A binder at this site has to meet acidic side chains, a small nonpolar patch on a helix and the backbone of a strand, each with its own chemical demands. The target is a WYL domain-containing protein from Geomicrobium, possibly just one domain of it, and the binder is a nanobody. All structures and outcomes here are computed predictions, untested by experiment.

Target sequence: MQTILENSCVKRQKLCMIYKSESGNFTKRVVLIQTYDDRLINAWCFKSQAYRRFLRKNILAIEPVNTYG

Starting nanobody: EVQLLESGGGLVQPGGSLRLSCAASGRTSSIKMMGWFRQAPGKGREFVATISMELGSTYYGDSVKGRFTISRDNSKNTAYLQMNSLRAEDTAVYYCAAAPYYSAYYYATTPYTYWGQGTQVTVSS

Numbering runs sequentially along each chain and follows no antibody scheme. At the start, the binder's K32 in CDR1 forms a salt bridge with target D38. CDR2 lies against the target's helix, where binder S52, S57 and Y59 hydrogen-bond to target E6. CDR3 pairs with the backbone of target Q34 and Y36. Each round mutates the incumbent, the best design so far, and is judged against it.

Q: Does Y59F, in the binder's CDR2, do anything to binding at all?

A: Not really; it is predicted to be neutral, and the starting design remains the incumbent. Removing the hydroxyl ends the hydrogen bond to target E6, while the ring still rests against target V10. That bond seems to add little here, perhaps because the glutamate has other partners.

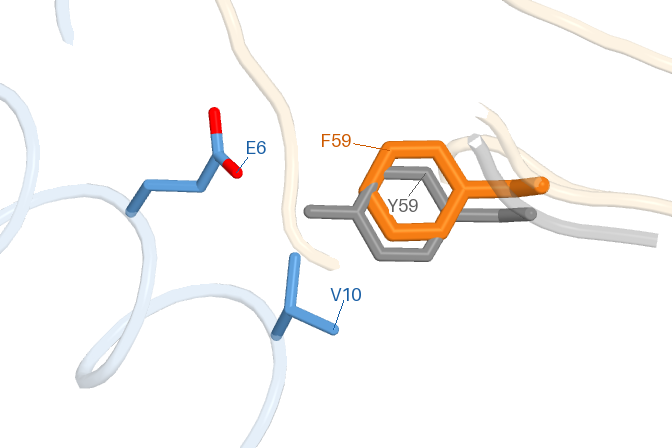
Y59F beside target E6 and V10, with the old side chain in gray, the new one in orange and target residues in blue. These views use one predicted model apiece and draw its polar contacts as dashes; the text follows the consensus of the predictions, so the two can differ.

Q: What is the call on S103D, in CDR3: keep, cut or indifferent?

A: Cut; predicted binding worsens. The binder's S103 only grazes target C9, Q34 and T35, and the aspartate variant cannot be placed reliably on the target. A charged group may be hard to accommodate so near the paired backbones, but there are no dependable new contacts to confirm this.

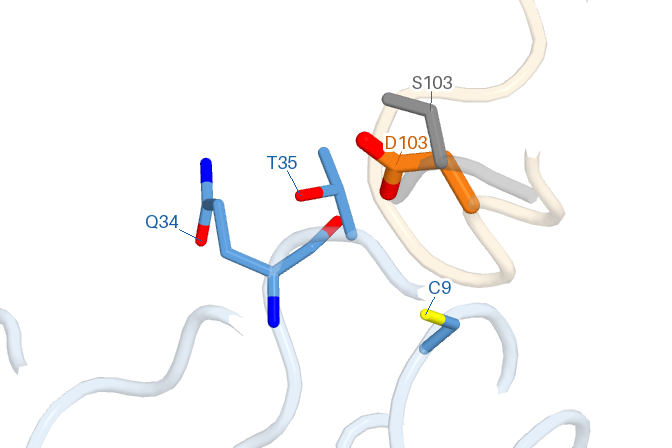
S103D laid onto the earlier design's pose, with target C9, Q34 and T35.

Q: True or false: S52N, in CDR2, would cost the binder some of its binding.

A: False; predicted binding rises greatly, and this variant becomes the incumbent. Asparagine hydrogen-bonds to target E6 just as serine does, while binder S57 loses its bond to that glutamate. The longer amide may reach the carboxylate at a better angle, though the contacts alone do not explain so large a gain.

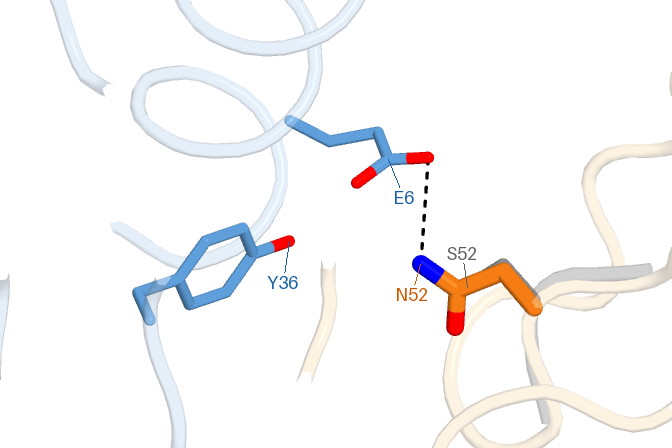
S52N with target E6 and Y36.

Q: What is the predicted effect of Y105F, in CDR3?

A: Neutral, so the incumbent keeps Y105. Either ring lies against target Q34, which suggests that the hydroxyl is dispensable in this design.

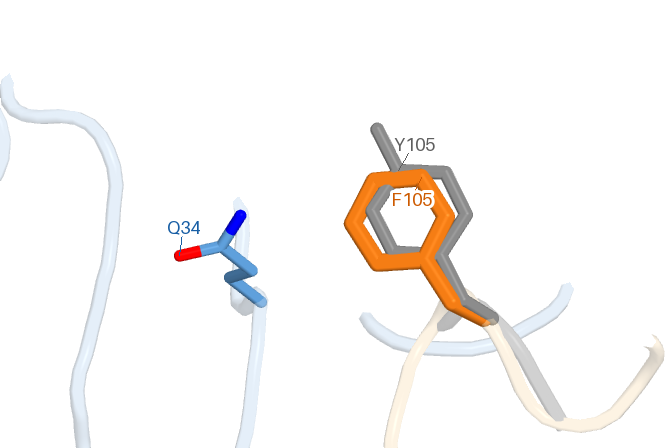
Y105F with target Q34.

Q: Is K32M, in CDR1, affinity-enhancing, affinity-reducing or affinity-neutral?

A: Strongly affinity-reducing in the prediction, so K32 stays. Lysine forms a salt bridge with target D38, whereas the methionine variant has no dependable bound position. Methionine offers similar length without the charge, which points to the charge as the feature that matters beside this acidic loop.

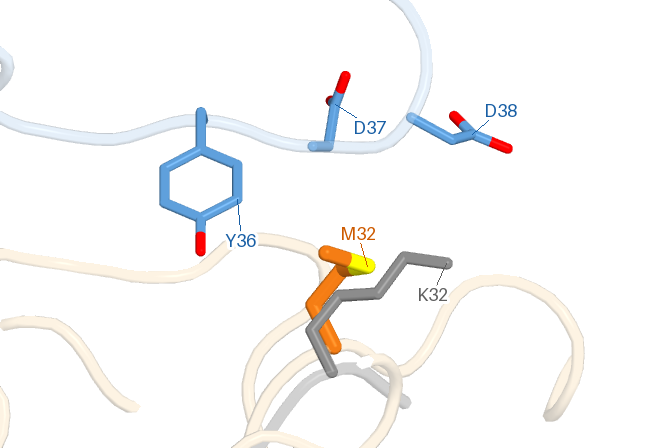
K32M with target Y36, D37 and D38.

Q: Would one expect P100T, in CDR3, to bind less well than the incumbent?

A: No; better binding is expected, and the mutation is carried forward. Proline and threonine both merely brush target D37, but elsewhere binder Y105 gains a hydrogen bond to target Q34. The benefit may be indirect, with the loop settling better once proline's ring no longer constrains its backbone.

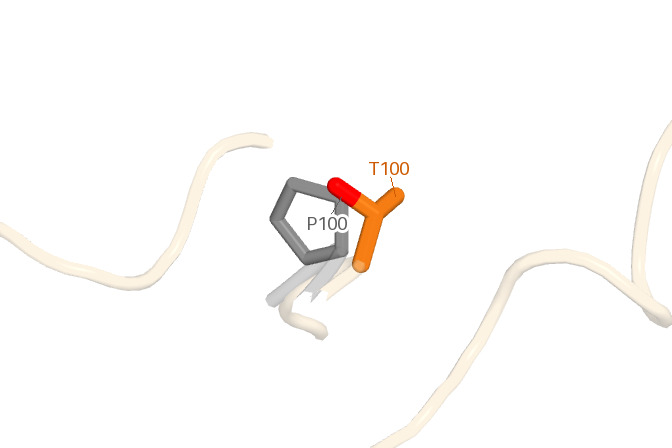
P100T, with no target residue close enough to be drawn.

Q: Does A104P, in CDR3, make any difference to binding?

A: Yes, it sharply weakens predicted binding and is discarded. Both residues sit against target C9 and Q34, but proline, which has no backbone NH, loses alanine's backbone hydrogen bond with Q34. Binder Y105 also lets go of target Q34, and binder Y106 of target V10. Broken strand pairing probably unsettles this stretch of CDR3, and a regained bond from binder S57 to target E6 does not compensate.

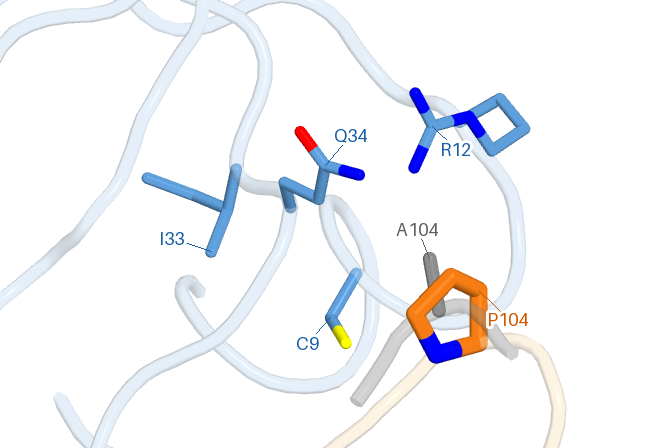
A104P with target C9, R12, I33 and Q34.

Q: Keep, cut or indifferent: which fits M33R, in CDR1?

A: Keep; modelled binding improves, and R33 joins the incumbent. Methionine has no steady contact with the target, whereas arginine reaches target E6 to form a salt bridge, and binder N52 now nestles against that glutamate too. These gains apparently outweigh losing binder Y102's hydrogen bond to target Q2 and binder Y105's contacts with target Q34.

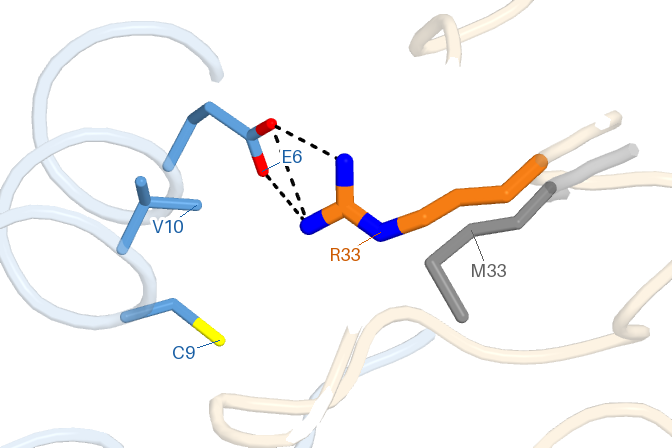
M33R with target E6, C9 and V10.

Q: True or false: L55R, in CDR2, would give up some binding.

A: True; much of the predicted binding is lost, so L55 stays. Leucine lies against target Q2 and E6, while arginine instead touches and hydrogen-bonds to target T3. Packing also disappears between binder N52 and target E6, and between binder E54 and target Q2. The new bond seems a poor trade for leucine's nonpolar fit against the helix.

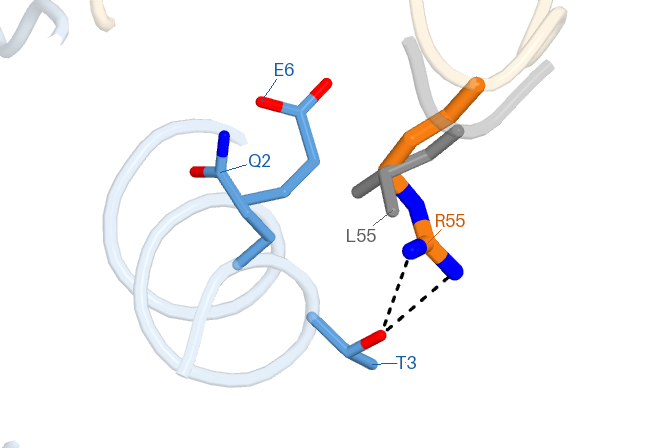
L55R with target Q2, T3 and E6.

Q: What verdict describes the effect of T109A, in CDR3?

A: Neutral, as computed, and the incumbent is unchanged. Neither threonine nor alanine makes lasting contact with the target, so trimming this side chain presumably removes nothing the interface uses.

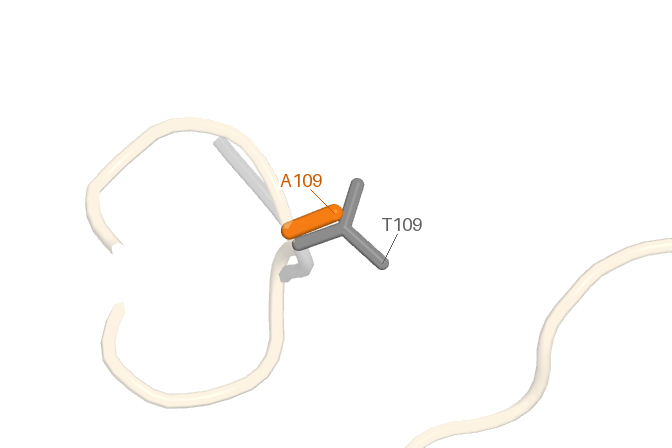
T109A, with no target residue near enough to show.

Q: Does N52D, in CDR2, count as affinity-enhancing, affinity-reducing or affinity-neutral?

A: Affinity-reducing, by prediction, so N52 is retained. Asparagine both touches and hydrogen-bonds to target E6. Aspartate has nearly the same shape, but lacks the side-chain donor and sets a negative charge beside that glutamate, making repulsion a likely cause. Target Q2 meanwhile loses its hydrogen bond with binder E54 and gains one with binder Y102.

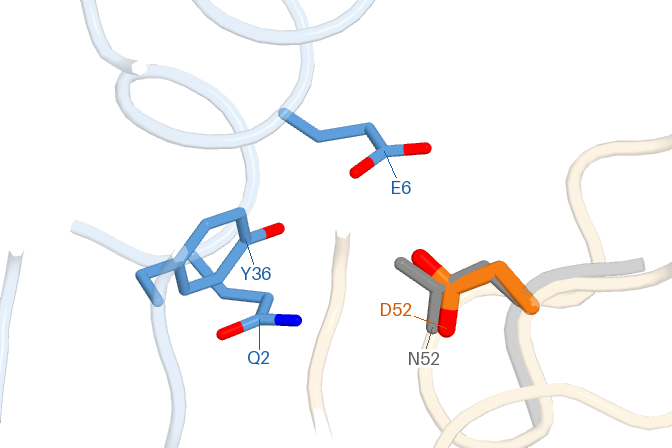
N52D with target Q2, E6 and Y36.

Q: Should A108L, in CDR3, be expected to bind less well than the incumbent?

A: No, comparable binding is expected, and A108 stays. Like alanine, leucine finds no steady partner on the target, so its extra nonpolar surface appears to go unused.

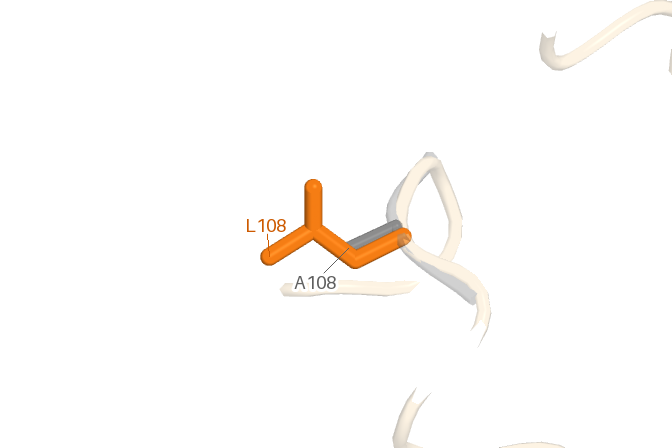
A108L, with no target residue within drawing range.

Q: Does T110E, in CDR3, affect binding at all?

A: Not really; it is modelled as neutral and is not adopted. Neither residue engages the target consistently. The added negative charge is probably too far from the site's acidic groups to matter.

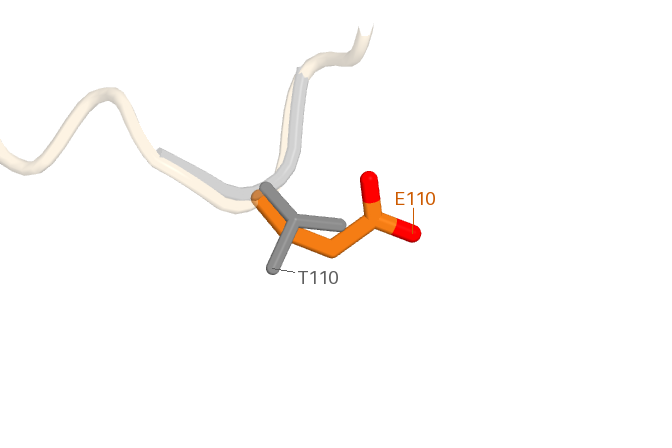
T110E, with no target residue close enough to appear.

Q: What is the verdict on Y106E, in CDR3: keep, cut or indifferent?

A: Cut; predicted binding is far worse. Tyrosine leans on target V10, and glutamate still touches it, so the contact survives with different chemistry. A carboxylate is costly to pull out of water and is probably a poor substitute for an aromatic ring against nonpolar valine.

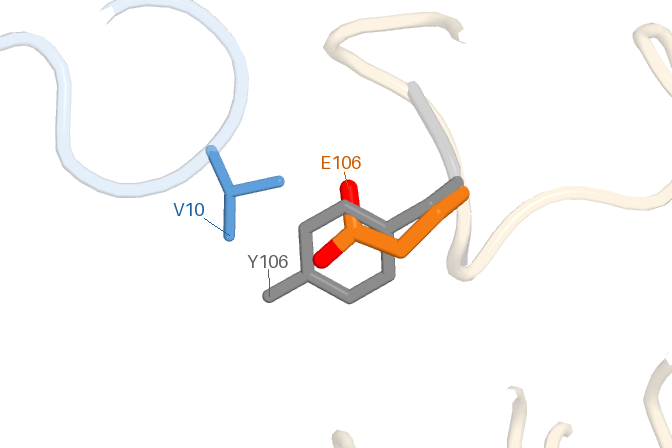
Y106E with target V10.

Q: True or false: S103K, in CDR3, would cost the binder some of its hold on the target.

A: True; the computed loss is large, and S103 stays. Serine sits lightly by target C9, Q34 and T35, while the lysine variant yields no trustworthy arrangement of the complex. Since aspartate also does worse, the trouble may be added size or charge of either sign.

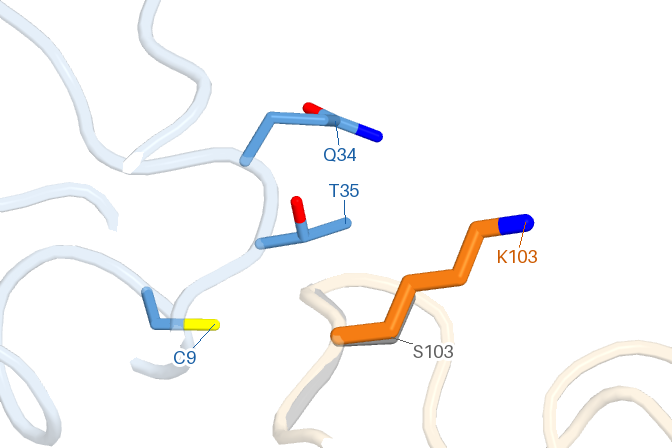
S103K with target C9, Q34 and T35.

Q: How does S57R, in CDR2, affect predicted binding?

A: Neutrally, so the incumbent stands. By this round, serine only skims target E6. Arginine hydrogen-bonds to target N7 but also approaches the positively charged target K11, and the two effects may cancel.

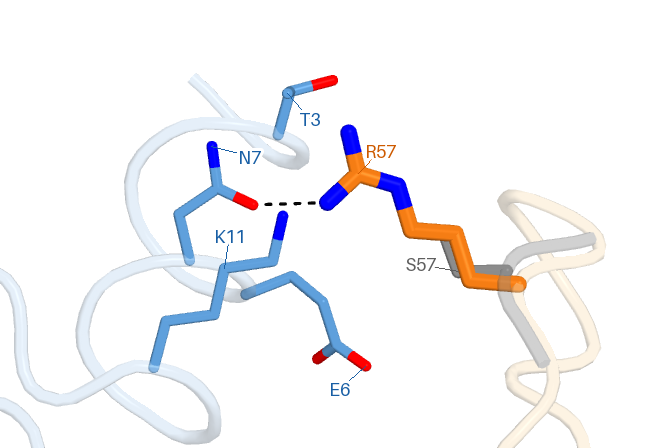
S57R with target T3, E6, N7 and K11.

Q: Which category fits L55N, in CDR2: affinity-enhancing, affinity-reducing or affinity-neutral?

A: Affinity-reducing, by a wide predicted margin, and it is dropped. Leucine's close fit against target Q2 and E6 gives way to faint contact with those residues and target T3. Binder N52 loses its packing against target E6, although binder Y102 regains a hydrogen bond to target Q2. Together with L55R, this suggests that nonpolar bulk matters here, plausibly to cover the carbon stems of the target's polar side chains.

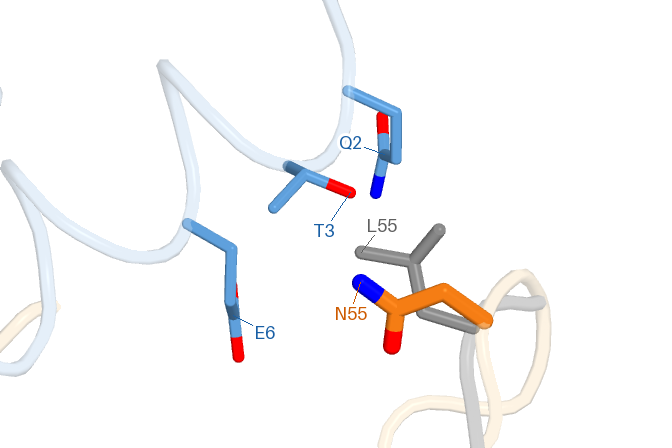
L55N with target Q2, T3 and E6.

Q: Would one anticipate weaker binding from S103Y, in CDR3, than from the incumbent?

A: Yes, much weaker binding is predicted, and serine is retained. Tyrosine presses against target Q34 and T35, which serine hardly touches, so added contact does not explain the result. Acidic, basic and aromatic replacements all fare worse and all are larger than serine, suggesting that room is limited beside the paired backbones.

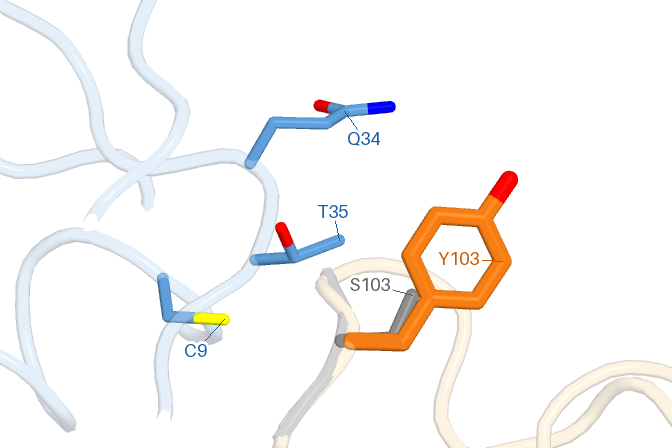
S103Y with target C9, Q34 and T35.

Q: Does S57N, in CDR2, do anything to binding?

A: Not really; the prediction is neutral, and S57 stays. Asparagine, like serine, makes only glancing contact with target E6. The same substitution helps greatly at binder position 52, so an amide's value seems to depend on exactly where it sits.

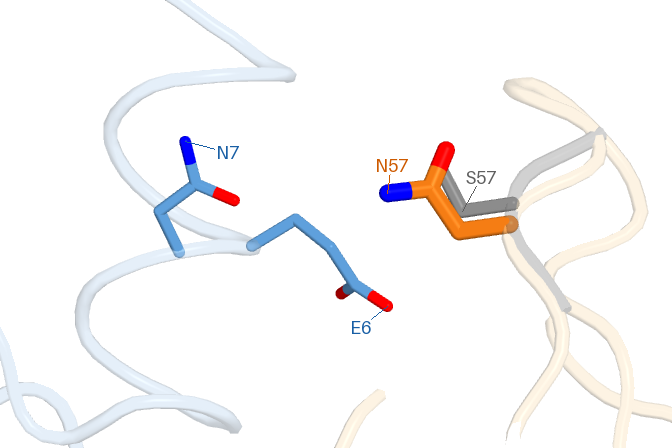
S57N with target E6 and N7.

The best design overall carries S52N, P100T and M33R. It is predicted to bind far better than the starting nanobody, and its interface is modelled with confidence.

Final nanobody: EVQLLESGGGLVQPGGSLRLSCAASGRTSSIKRMGWFRQAPGKGREFVATINMELGSTYYGDSVKGRFTISRDNSKNTAYLQMNSLRAEDTAVYYCAAATYYSAYYYATTPYTYWGQGTQVTVSS

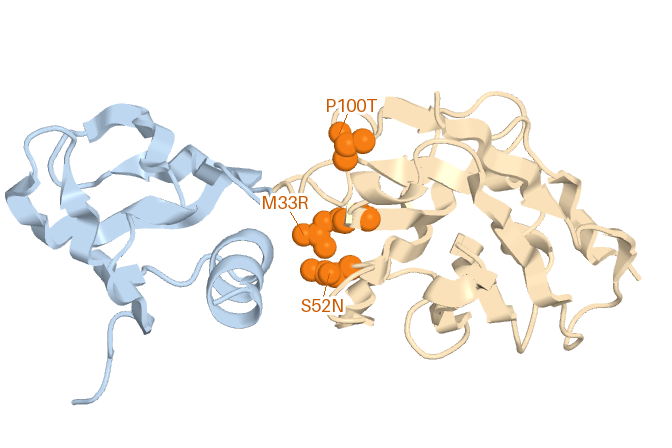
The whole final complex, with the target in pale blue, the binder in pale orange and the side chains changed by M33R, S52N and P100T as orange spheres.

Against this target, the predictions favor positive charges and hydrogen-bond donors facing the acidic residues: binder K32 for target D38, and binder R33 and N52 for target E6. Along the helix they favor nonpolar cover, with binder L55 against target Q2 and E6, and aromatic rings at binder positions 59 and 106 against target V10.

Along the strand, they favor a CDR3 that keeps its backbone pairing, binder A104 with target Q34 and binder Y102 with target Y36, with a small serine at 103 between them. Binder Y101 rests on target T35, though neither it nor Y102 is tested by mutation. Threonine is preferred to proline at binder position 100, while the substitutions tried at 57, 108, 109 and 110, and removal of the hydroxyl at 59 or 105, make little difference.

The binder changes to avoid, according to the predictions, are removing the positive charge at 32, placing an acid at 52 or 106, trading leucine at 55 for a polar or charged residue, enlarging 103, and interrupting the backbone pairing with proline at 104.